The target is a DUF1659 domain-containing protein from Dellaglioa algida.

Target sequence: MSKTWVKTNVIVEGLSTDGVERKRSFANITENASNEAIAQLGATVASLTGDNTVKMTIRTESSILA

Starting antibody Fv, with heavy (HC) and light (LC) chains each numbered sequentially: VH: QVQLQESGPGLVKPSETLSLTCTVSGGSISSSYLHWGWIRQPPGKGLEWIGSIYYTGRTNYNPSLKSRVTISVDTSKNQFSLKMNSMTAADTAVYYCARGAPYYPSENEIVFKSKFDYWGQGTLVTVSS VL: QSALTQPPSVSGAPGQRVAISCTGSSAYIGDYNSVHWYQQLPRTAPKLLIYGNSNRPSGVPDRFSGSQSGTSASLVITGLQPEDEADYFCQSRVNIGAGGVFGTGTKVTVL

Modelled complex:
């Protein structure tokens, strides 16, 4: 029985200076992306949008083969 | 091991500007997911966050102090600095620099509610004639 | 006044349990606003003790634990030791961006 990676998506949750919540979804995250690299994505989104990144959620999909 | 060290004058005259520098060693200030903070503590009192900066120059300030605080970064020297205008006796405190970092509650989450995981030793600043 | 309220002091004998509360509004403690705790030994800089409500950094003994419920967080010290005599500060949410609001502080006295 084996577990095969299919995809990784990241949701970046931001908060504007006015308190507006925003979620941004990023597909095509590589299987081997480190937590630090994914955190860097969150900081980059904050820099480009002017929002504060408050949370990131990493969703990994794998298939299980017998 | 990351280390932070404050430097600057220990005595400031009323109405003058405080200028402090924090030197970071054992790690780079130019990490885009870290931020660098100034926190102060009046003698015998609690901790007050002054403000923080990312290496890009983006800043966040305590609203009660914002009108007289400037935080800056010098990536070439691996340093960040605090300037606080119009000092008064109420500003007498130990001033700390600290590193703000995200944390990872699980393999699937990164939380940017920054923890201050490394602190300088602090420097006492007295405002007196 | 202060956004995060802690009792000014708590005390216990060696080996006993003490608990420190940190109370705020939903603006400061809640879904987006986890709580960090710092220990400040006499004449030293604060040190990160608990982060994200309940996580211990490497090197922090397991007699320190944290929890959060509603708009309140708690730091518990079991098996109280003389070296635990210190000031303890909670910290949560920044008003804008980064850093945080610190609690009023609690002095722990070991009898």
């Amino acid at each position: 029985m084996s577990k095969t990676w299919v995809k990784t998506n990241v949701i970046v949750e931001g908060l504007s200076t006015d308190g507006v919540e925003r979620k941004r979804s990023f597909a095509n995250i590589t299987e081997n992306a480190s937590n630090e690299a994914i955190a860097q994505l969150g900081a980059t989104v904050a820099s480009l949008t002017g929002d504060n990144t408050v949370k990131m959620t990493i969703r990994t999909e794998s298939s299980i083969l017998a | 091991q990351v280390q932070l060290q404050e430097s600057g004058p220990g005595l400031v005259k009323p109405s003058e500007t405080l200028s402090l520098t924090c030197t970071v060693s054992g790690g780079s200030i130019s990490s885009s997911y870290l931020h660098w903070g100034w926190i102060r503590q009046p003698p015998g009192k609690g901790l007050e966050w002054i403000g923080s900066i990312y290496y890009t120059g983006r800043t966040n300030y305590n609203p009660s102090l914002k009108s007289r605080v400037t935080i800056s970064v010098d990536t070439s020297k691996n340093q960040f600095s605090l300037k606080m205008n119009s000092m008064t006796a109420a500003d007498t405190a130990v001033y700390y620099c600290a590193r703000g970092a995200p944390y990872y509650p699980s393999e699937n989450e990164i939380v940017f509610k920054s923890k201050f995981d490394y602190w300088g030793q602090g420097t006492l600043v007295t405002v007196s004639s | 006044q202060s956004a995060l309220t802690q009792p000014p002091s708590v005390s216990g004998a060696p080996g006993q349990r003490v608990a420190i509360s940190c109370t705020g509004s939903s603006a400061y403690i809640g879904d987006y606003n986890s709580v960090h705790w710092y220990q400040q030994l006499p004449r030293t800089a604060p040190k990160l003790l608990i982060y994200g409500n309940s996580n211990r950094p490497s090197g922090v003994p397991d007699r320190f634990s944290g929890s959060q419920s509603g708009t309140s967080a708690s730091l518990v010290i079991t098996g109280l030791q003389p070296e635990d005599e210190a000031d303890y500060f909670c910290q949560s949410r920044v008003n804008i961006g980064a850093g945080g609001v610190f609690g009023t502080g609690t002095k722990v006295t070991v009898l």

All structures, and all verdicts on whether binding rises, falls or holds, are computed rather than measured.

## Variant 1

HC Ser32 packs against target Gln40, and HC Tyr33 against Glu36 and Ala39. HC Ile110 rests on target Ile38, Ala39, Met56 and Ile58. Is HC S32T/Y33W/I110L predicted to gain affinity?

Prediction: No, it reduces affinity. No reliable pose emerges. These substitutions are conservative, so shape may matter here as much as chemical class.

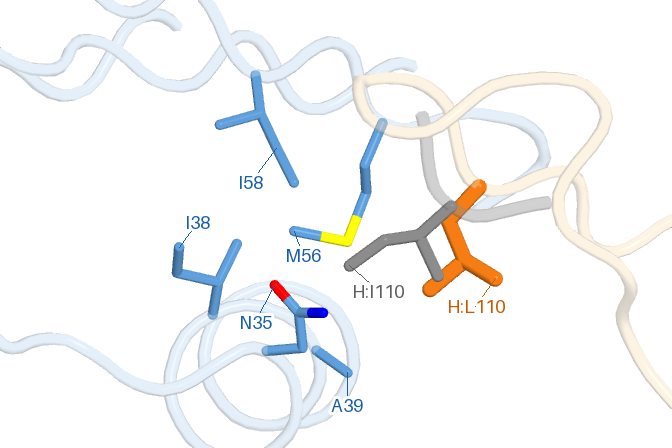
HC I110L near target Ile38, Ala39, Met56 and Ile58, with the old side chain gray, the new one orange and target residues blue. Dashes in these pictures mark polar contacts in a single prediction; some don't hold up in repeat predictions, and the text doesn't count them.

## Variant 2

HC Glu107 grazes target Asn35 and Ile58, and LC Gly97 grazes Asn52. How should HC E107P with LC G97E affect complex formation?

Prediction: Complex formation is favoured, and this becomes the running best. Pro107 grazes the same residues and Glu97 finds no steady partner. Contacts do not explain the gain, though proline may stiffen CDR-H3.

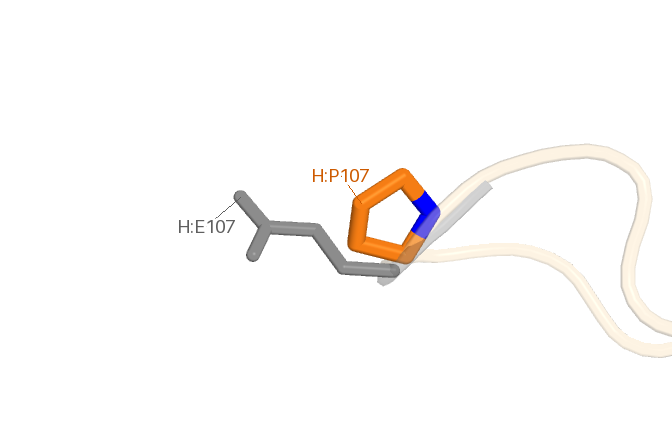
HC E107P, with no target residue close enough to draw.

## Variant 3

HC Tyr33 lies against target Glu36 and Ala39, while HC Arg58 now only brushes Ala46 and Asn52. Which way does predicted affinity move with HC Y33K/R58V?

Prediction: Sharply downward. The complex cannot be modelled with confidence. Losing the ring that covers the target helix is a plausible cause, but valine may contribute.

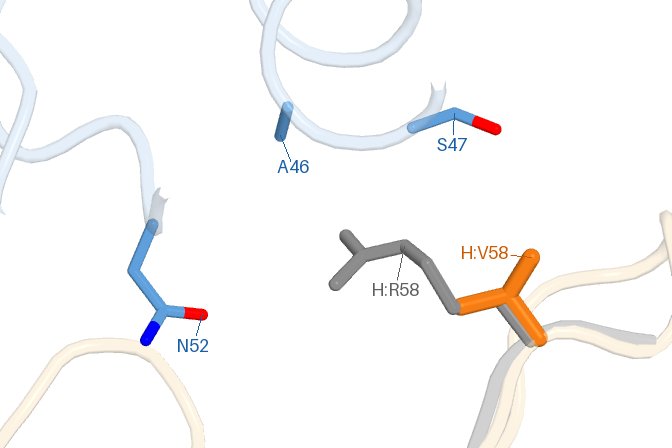
HC R58V laid onto the earlier design's pose, near target Ala46, Ser47 and Asn52.

## Variant 4

HC Arg58 brushes target Ala46 and Asn52, and HC Val111 and Lys113 barely reach Val54. Is HC R58M/V111H/K113N likely to be positive, negative or null for affinity?

Prediction: Strongly positive, giving a new running best. Met58 packs on target Ala46 and His111 on Lys55, while Asn113 makes no lasting contact. Flexible, nonpolar methionine plausibly suits alanine, and shedding two positive charges may help near Lys55. No mutation can be credited alone.

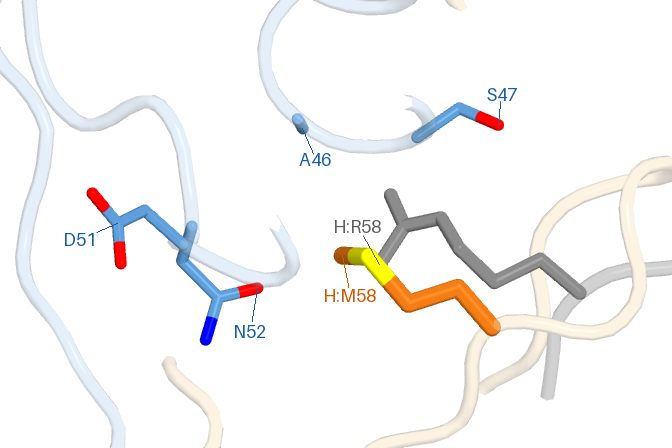
HC R58M near target Ala46, Ser47, Asp51 and Asn52.

## Variant 5

HC Asn60 hydrogen-bonds to target Asn52, and HC Asn108 pairs backbone to backbone with Ile58. Would HC N60W/N108D be expected to bind better or worse than the running best?

Prediction: Worse. Asp108 keeps the backbone bond, but Trp60 has no steady contact. The lost bond to target Asn52 is the visible cost, though the added charge could also matter.

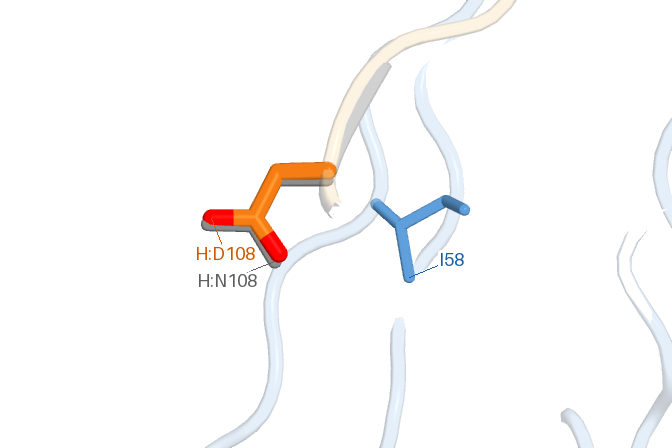
HC N108D beside target Ile58.

## Variant 6

HC Asn60 bonds to target Asn52, HC Tyr104 packs on Asn35, and HC Glu109 on Lys55. Say we introduce HC N60Y/Y104W/E109L: gain, loss or no real change in modelled binding?

Prediction: Loss. Trp104 reaches target Ala39 as well as Asn35, and Leu109 still touches Lys55, but Tyr60 loses the hydrogen bond. Extra packing apparently cannot offset losing that bond and the negative charge beside lysine.

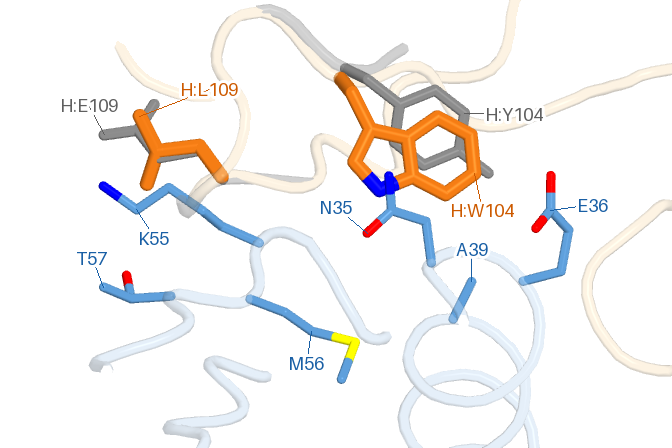
HC Y104W/E109L near target Asn35, Ala39 and Lys55.

## Variant 7

HC Tyr33 covers target Glu36, Ala39 and Gln40, and HC Asn108 makes its backbone bond to Ile58. Does HC Y33R/N108F raise computed affinity?

Prediction: No, it greatly reduces affinity, leaving no dependable pose. Like lysine earlier, arginine could complement target Glu36 but may replace the ring's flat surface poorly. Bulky Phe108 could also be responsible.

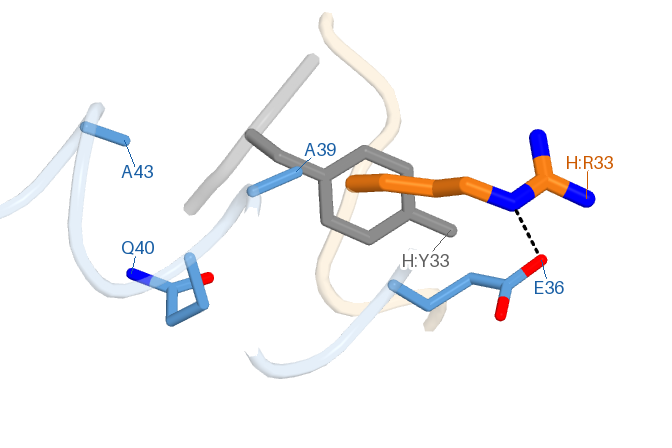
HC Y33R near target Glu36, Ala39, Gln40 and Ala43.

## Variant 8

HC Ser32 skims target Gln40 and Ala43, and HC Asn60 bonds to Asn52. LC Tyr32 hydrogen-bonds to target Glu13 and packs on Val54 and Lys55. What should HC S32N/N60D with LC Y32V do to complex formation?

Prediction: Complex formation is strongly disfavoured. HC Asn32 gains a hydrogen bond to target Glu36, and LC Val32 packs on Leu15, Glu21 and Val54. However, the bonds to Glu13 and Asn52 vanish, and HC Ile110 stops packing on Met56. These losses probably outweigh the gains.

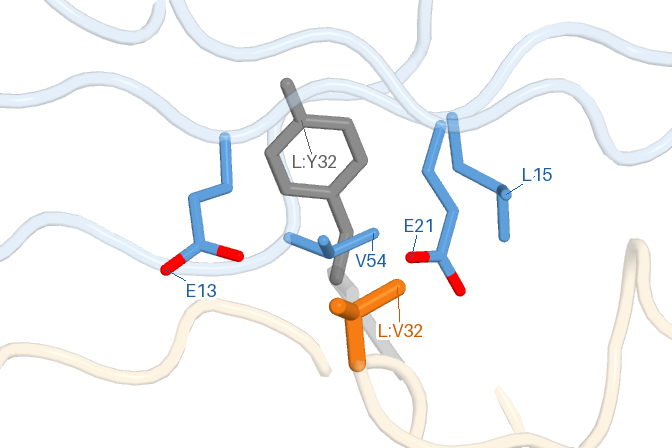
LC Y32V near target Glu13, Leu15, Glu21 and Val54, with the old binder laid onto the new pose.

## Variant 9

HC Tyr33 sits on target Glu36, Ala39 and Gln40, while LC Tyr32 bonds to Glu13 and touches Val54 and Lys55. Where does predicted affinity go with HC Y33S and LC Y32F?

Prediction: Downward. HC Ser33 barely reaches target Ala39. LC Phe32 packs on Glu21 and Val54 but lacks the hydroxyl to bond with Glu13. Either the missing ring or the missing hydroxyl could explain the drop.

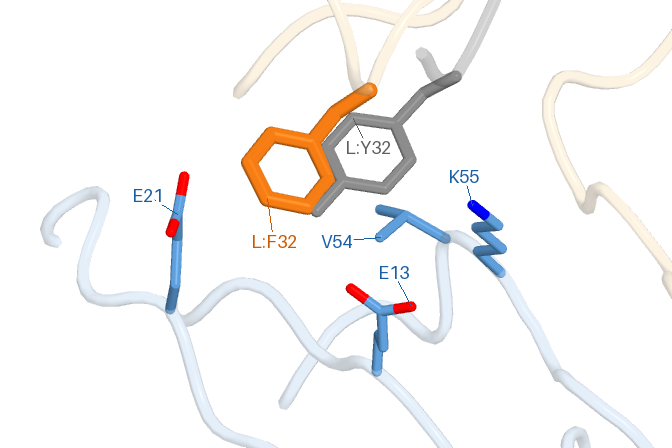
LC Y32F near target Glu13, Glu21, Val54 and Lys55.

## Variant 10

HC Tyr104 contacts target Asn35, HC His111 contacts Lys55, and LC Glu97 now packs on Thr17. How would you rate the likely effect of HC Y104I/H111T with LC E97F on affinity: positive, negative or null?

Prediction: Strongly negative. Without a trustworthy pose, the cause stays uncertain. Threonine may be too short to cover target Lys55, or phenylalanine may fit poorly near Thr17.

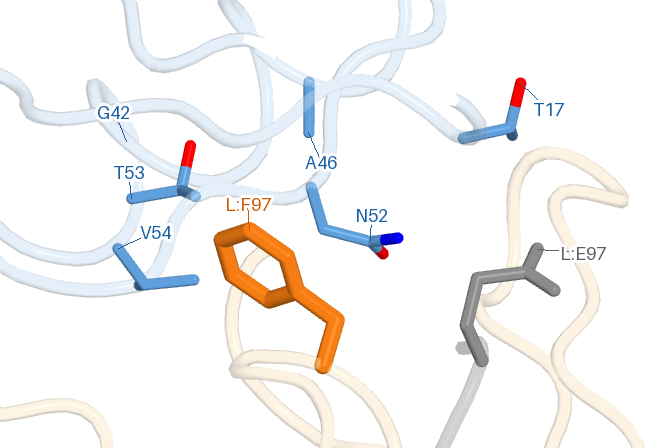
LC E97F laid onto the earlier design's pose, near target Thr17, Ala46 and Asn52.

## Variant 11

HC Tyr104 touches target Asn35, HC Ile110 nestles among Ile38, Ala39, Met56 and Ile58, and LC Arg93 grazes Leu15. Should HC Y104R/I110F with LC R93T bind better or worse than the running best in the model?

Prediction: Much worse. Arg104 hydrogen-bonds to target Asn35, and Thr93 loses contact. Phe110 keeps the backbone bond to Met56 and packs on Asn35, Ile38 and Ala39, but no longer on Met56 or Ile58. HC Phe112 also loses its packing on Val54, suggesting that the new ring unseats the loop.

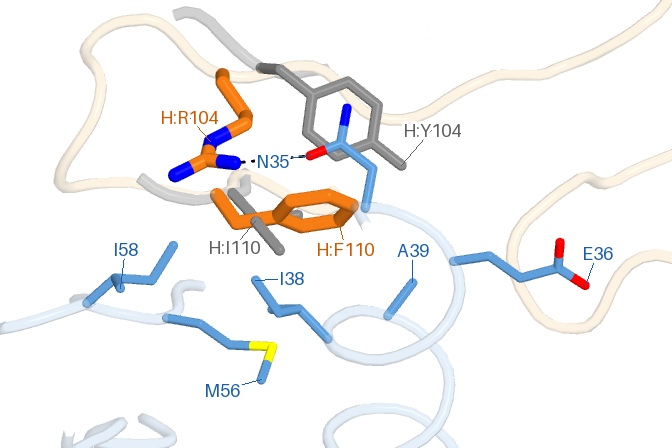
HC Y104R/I110F near target Asn35, Ile38, Ala39, Met56 and Ile58.

## Variant 12

HC Ile110 and Phe112 together cover target Ile38, Ala39, Thr53, Val54, Met56 and Ile58, with backbone bonds to Met56 and Val54. LC Ile96 skims target Thr17 and Asn52. Suppose we make HC I110H/F112M with LC I96V: is the forecast gain, loss or no change?

Prediction: A large loss, with no credible pose. Polar histidine and ringless methionine probably fill this hydrophobic patch between helix and strand poorly.

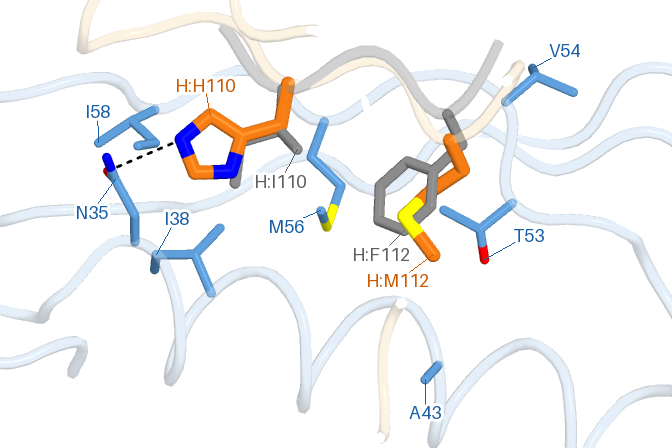
HC I110H/F112M near target Ile38, Thr53, Val54, Met56 and Ile58.

## Variant 13

HC Asn60 bonds to target Asn52, and HC Tyr104 leans on Asn35. Is HC N60L/Y104H expected to improve affinity?

Prediction: No, affinity falls steeply. Neither new residue holds a contact. HC Ser32 gains a bond to the target's Glu36 backbone, but HC Ile110 comes off Ile38 and Ile58, suggesting a loosened hydrophobic core.

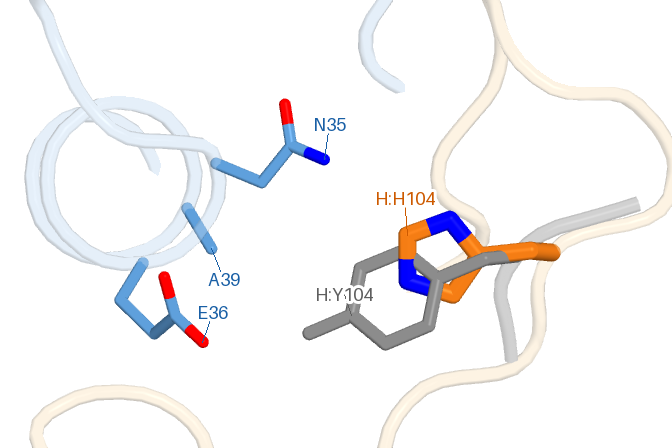
HC Y104H near target Asn35, Glu36 and Ala39.

## Variant 14

HC Ser32 lightly touches target Gln40 and Ala43, while HC Glu109 and His111 both pack on Lys55. What outcome do you predict for complex formation with HC S32G/E109G/H111A?

Prediction: Complex formation is heavily disfavoured. Gly32 keeps the faint contacts, but Gly109 only grazes target Met56, and Ala111 only Val54. Uncovering Lys55 probably hurts, and glycine may make the loop floppier.

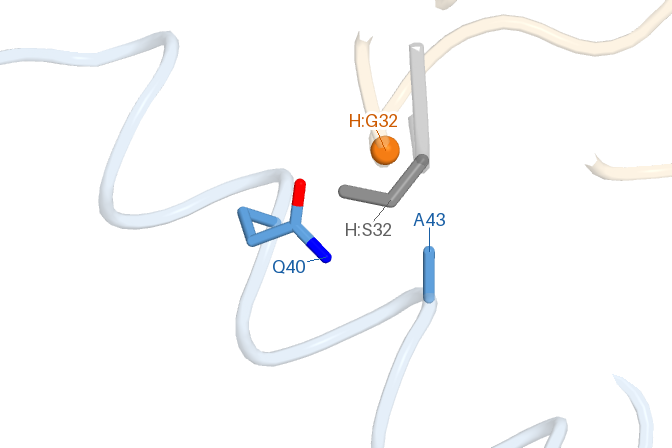
HC S32G near target Gln40 and Ala43.

## Variant 15

HC Tyr104 packs on target Asn35, while HC Ser31 and LC Val94 have no steady contacts. In which direction does computed affinity move with HC S31T/Y104I and LC V94K?

Prediction: Upward, making this the running best. Ile104 still packs on target Asn35, and Thr31 and Lys94 form no stable contacts. LC Ala98 gains packing on Asn52, while HC Ile110 loses it on Met56. These shifts do not clearly explain the gain. Y104I also appeared in variant 10, so its companion mutations evidently matter.

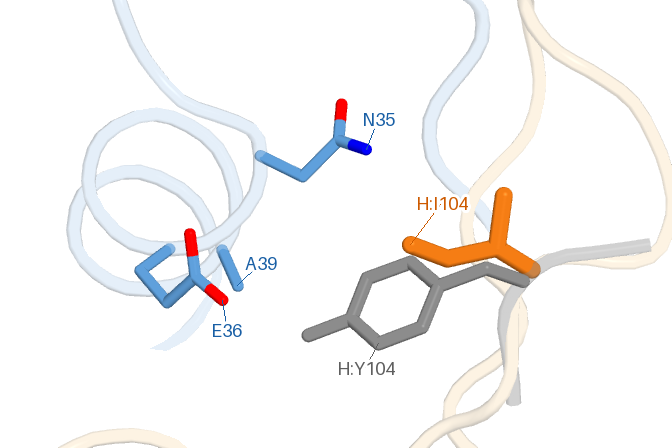
HC Y104I near target Asn35, Glu36 and Ala39.

## What the target wants

Variant 15 is the best overall, with a confidently modelled interface and far better predicted binding than the start. It carries HC S31T/R58M/Y104I/E107P/V111H/K113N and LC V94K/G97E.

Final sequence: VH: QVQLQESGPGLVKPSETLSLTCTVSGGSISTSYLHWGWIRQPPGKGLEWIGSIYYTGMTNYNPSLKSRVTISVDTSKNQFSLKMNSMTAADTAVYYCARGAPYIPSPNEIHFNSKFDYWGQGTLVTVSS VL: QSALTQPPSVSGAPGQRVAISCTGSSAYIGDYNSVHWYQQLPRTAPKLLIYGNSNRPSGVPDRFSGSQSGTSASLVITGLQPEDEADYFCQSRKNIEAGGVFGTGTKVTVL

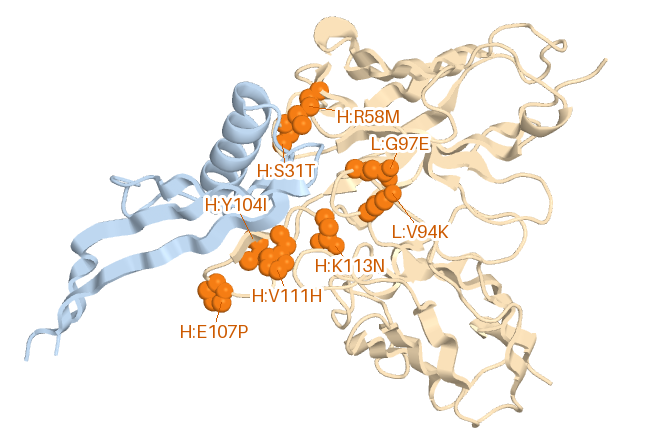
The whole final complex, with the target pale blue, the binder pale orange and side chains that differ from the start as orange spheres.

The predictions favour a CDR-H3 whose residues 108, 110 and 112 pair with the backbone of target Ile58, Met56 and Val54. HC Ile110 and Phe112 supply hydrophobic side chains between that strand and the helix, while acidic HC Glu109 and the His111 ring cover target Lys55.

Along the target helix, they favour HC Tyr33 over Glu36, Ala39 and Gln40, HC Met58 at Ala46, and isoleucine or tyrosine at HC 104 against Asn35. LC Tyr32 offers its hydroxyl to target Glu13. Every variant replacing HC Asn60 fares worse, although its bond to target Asn52 is not seen in the final model.

Since mutations always came in groups, these preferences are inferences. The predictions argue against reshaping HC Ile110, replacing HC Tyr33 or LC Tyr32, shrinking the side chains around target Lys55, and trading established packing for one new hydrogen bond.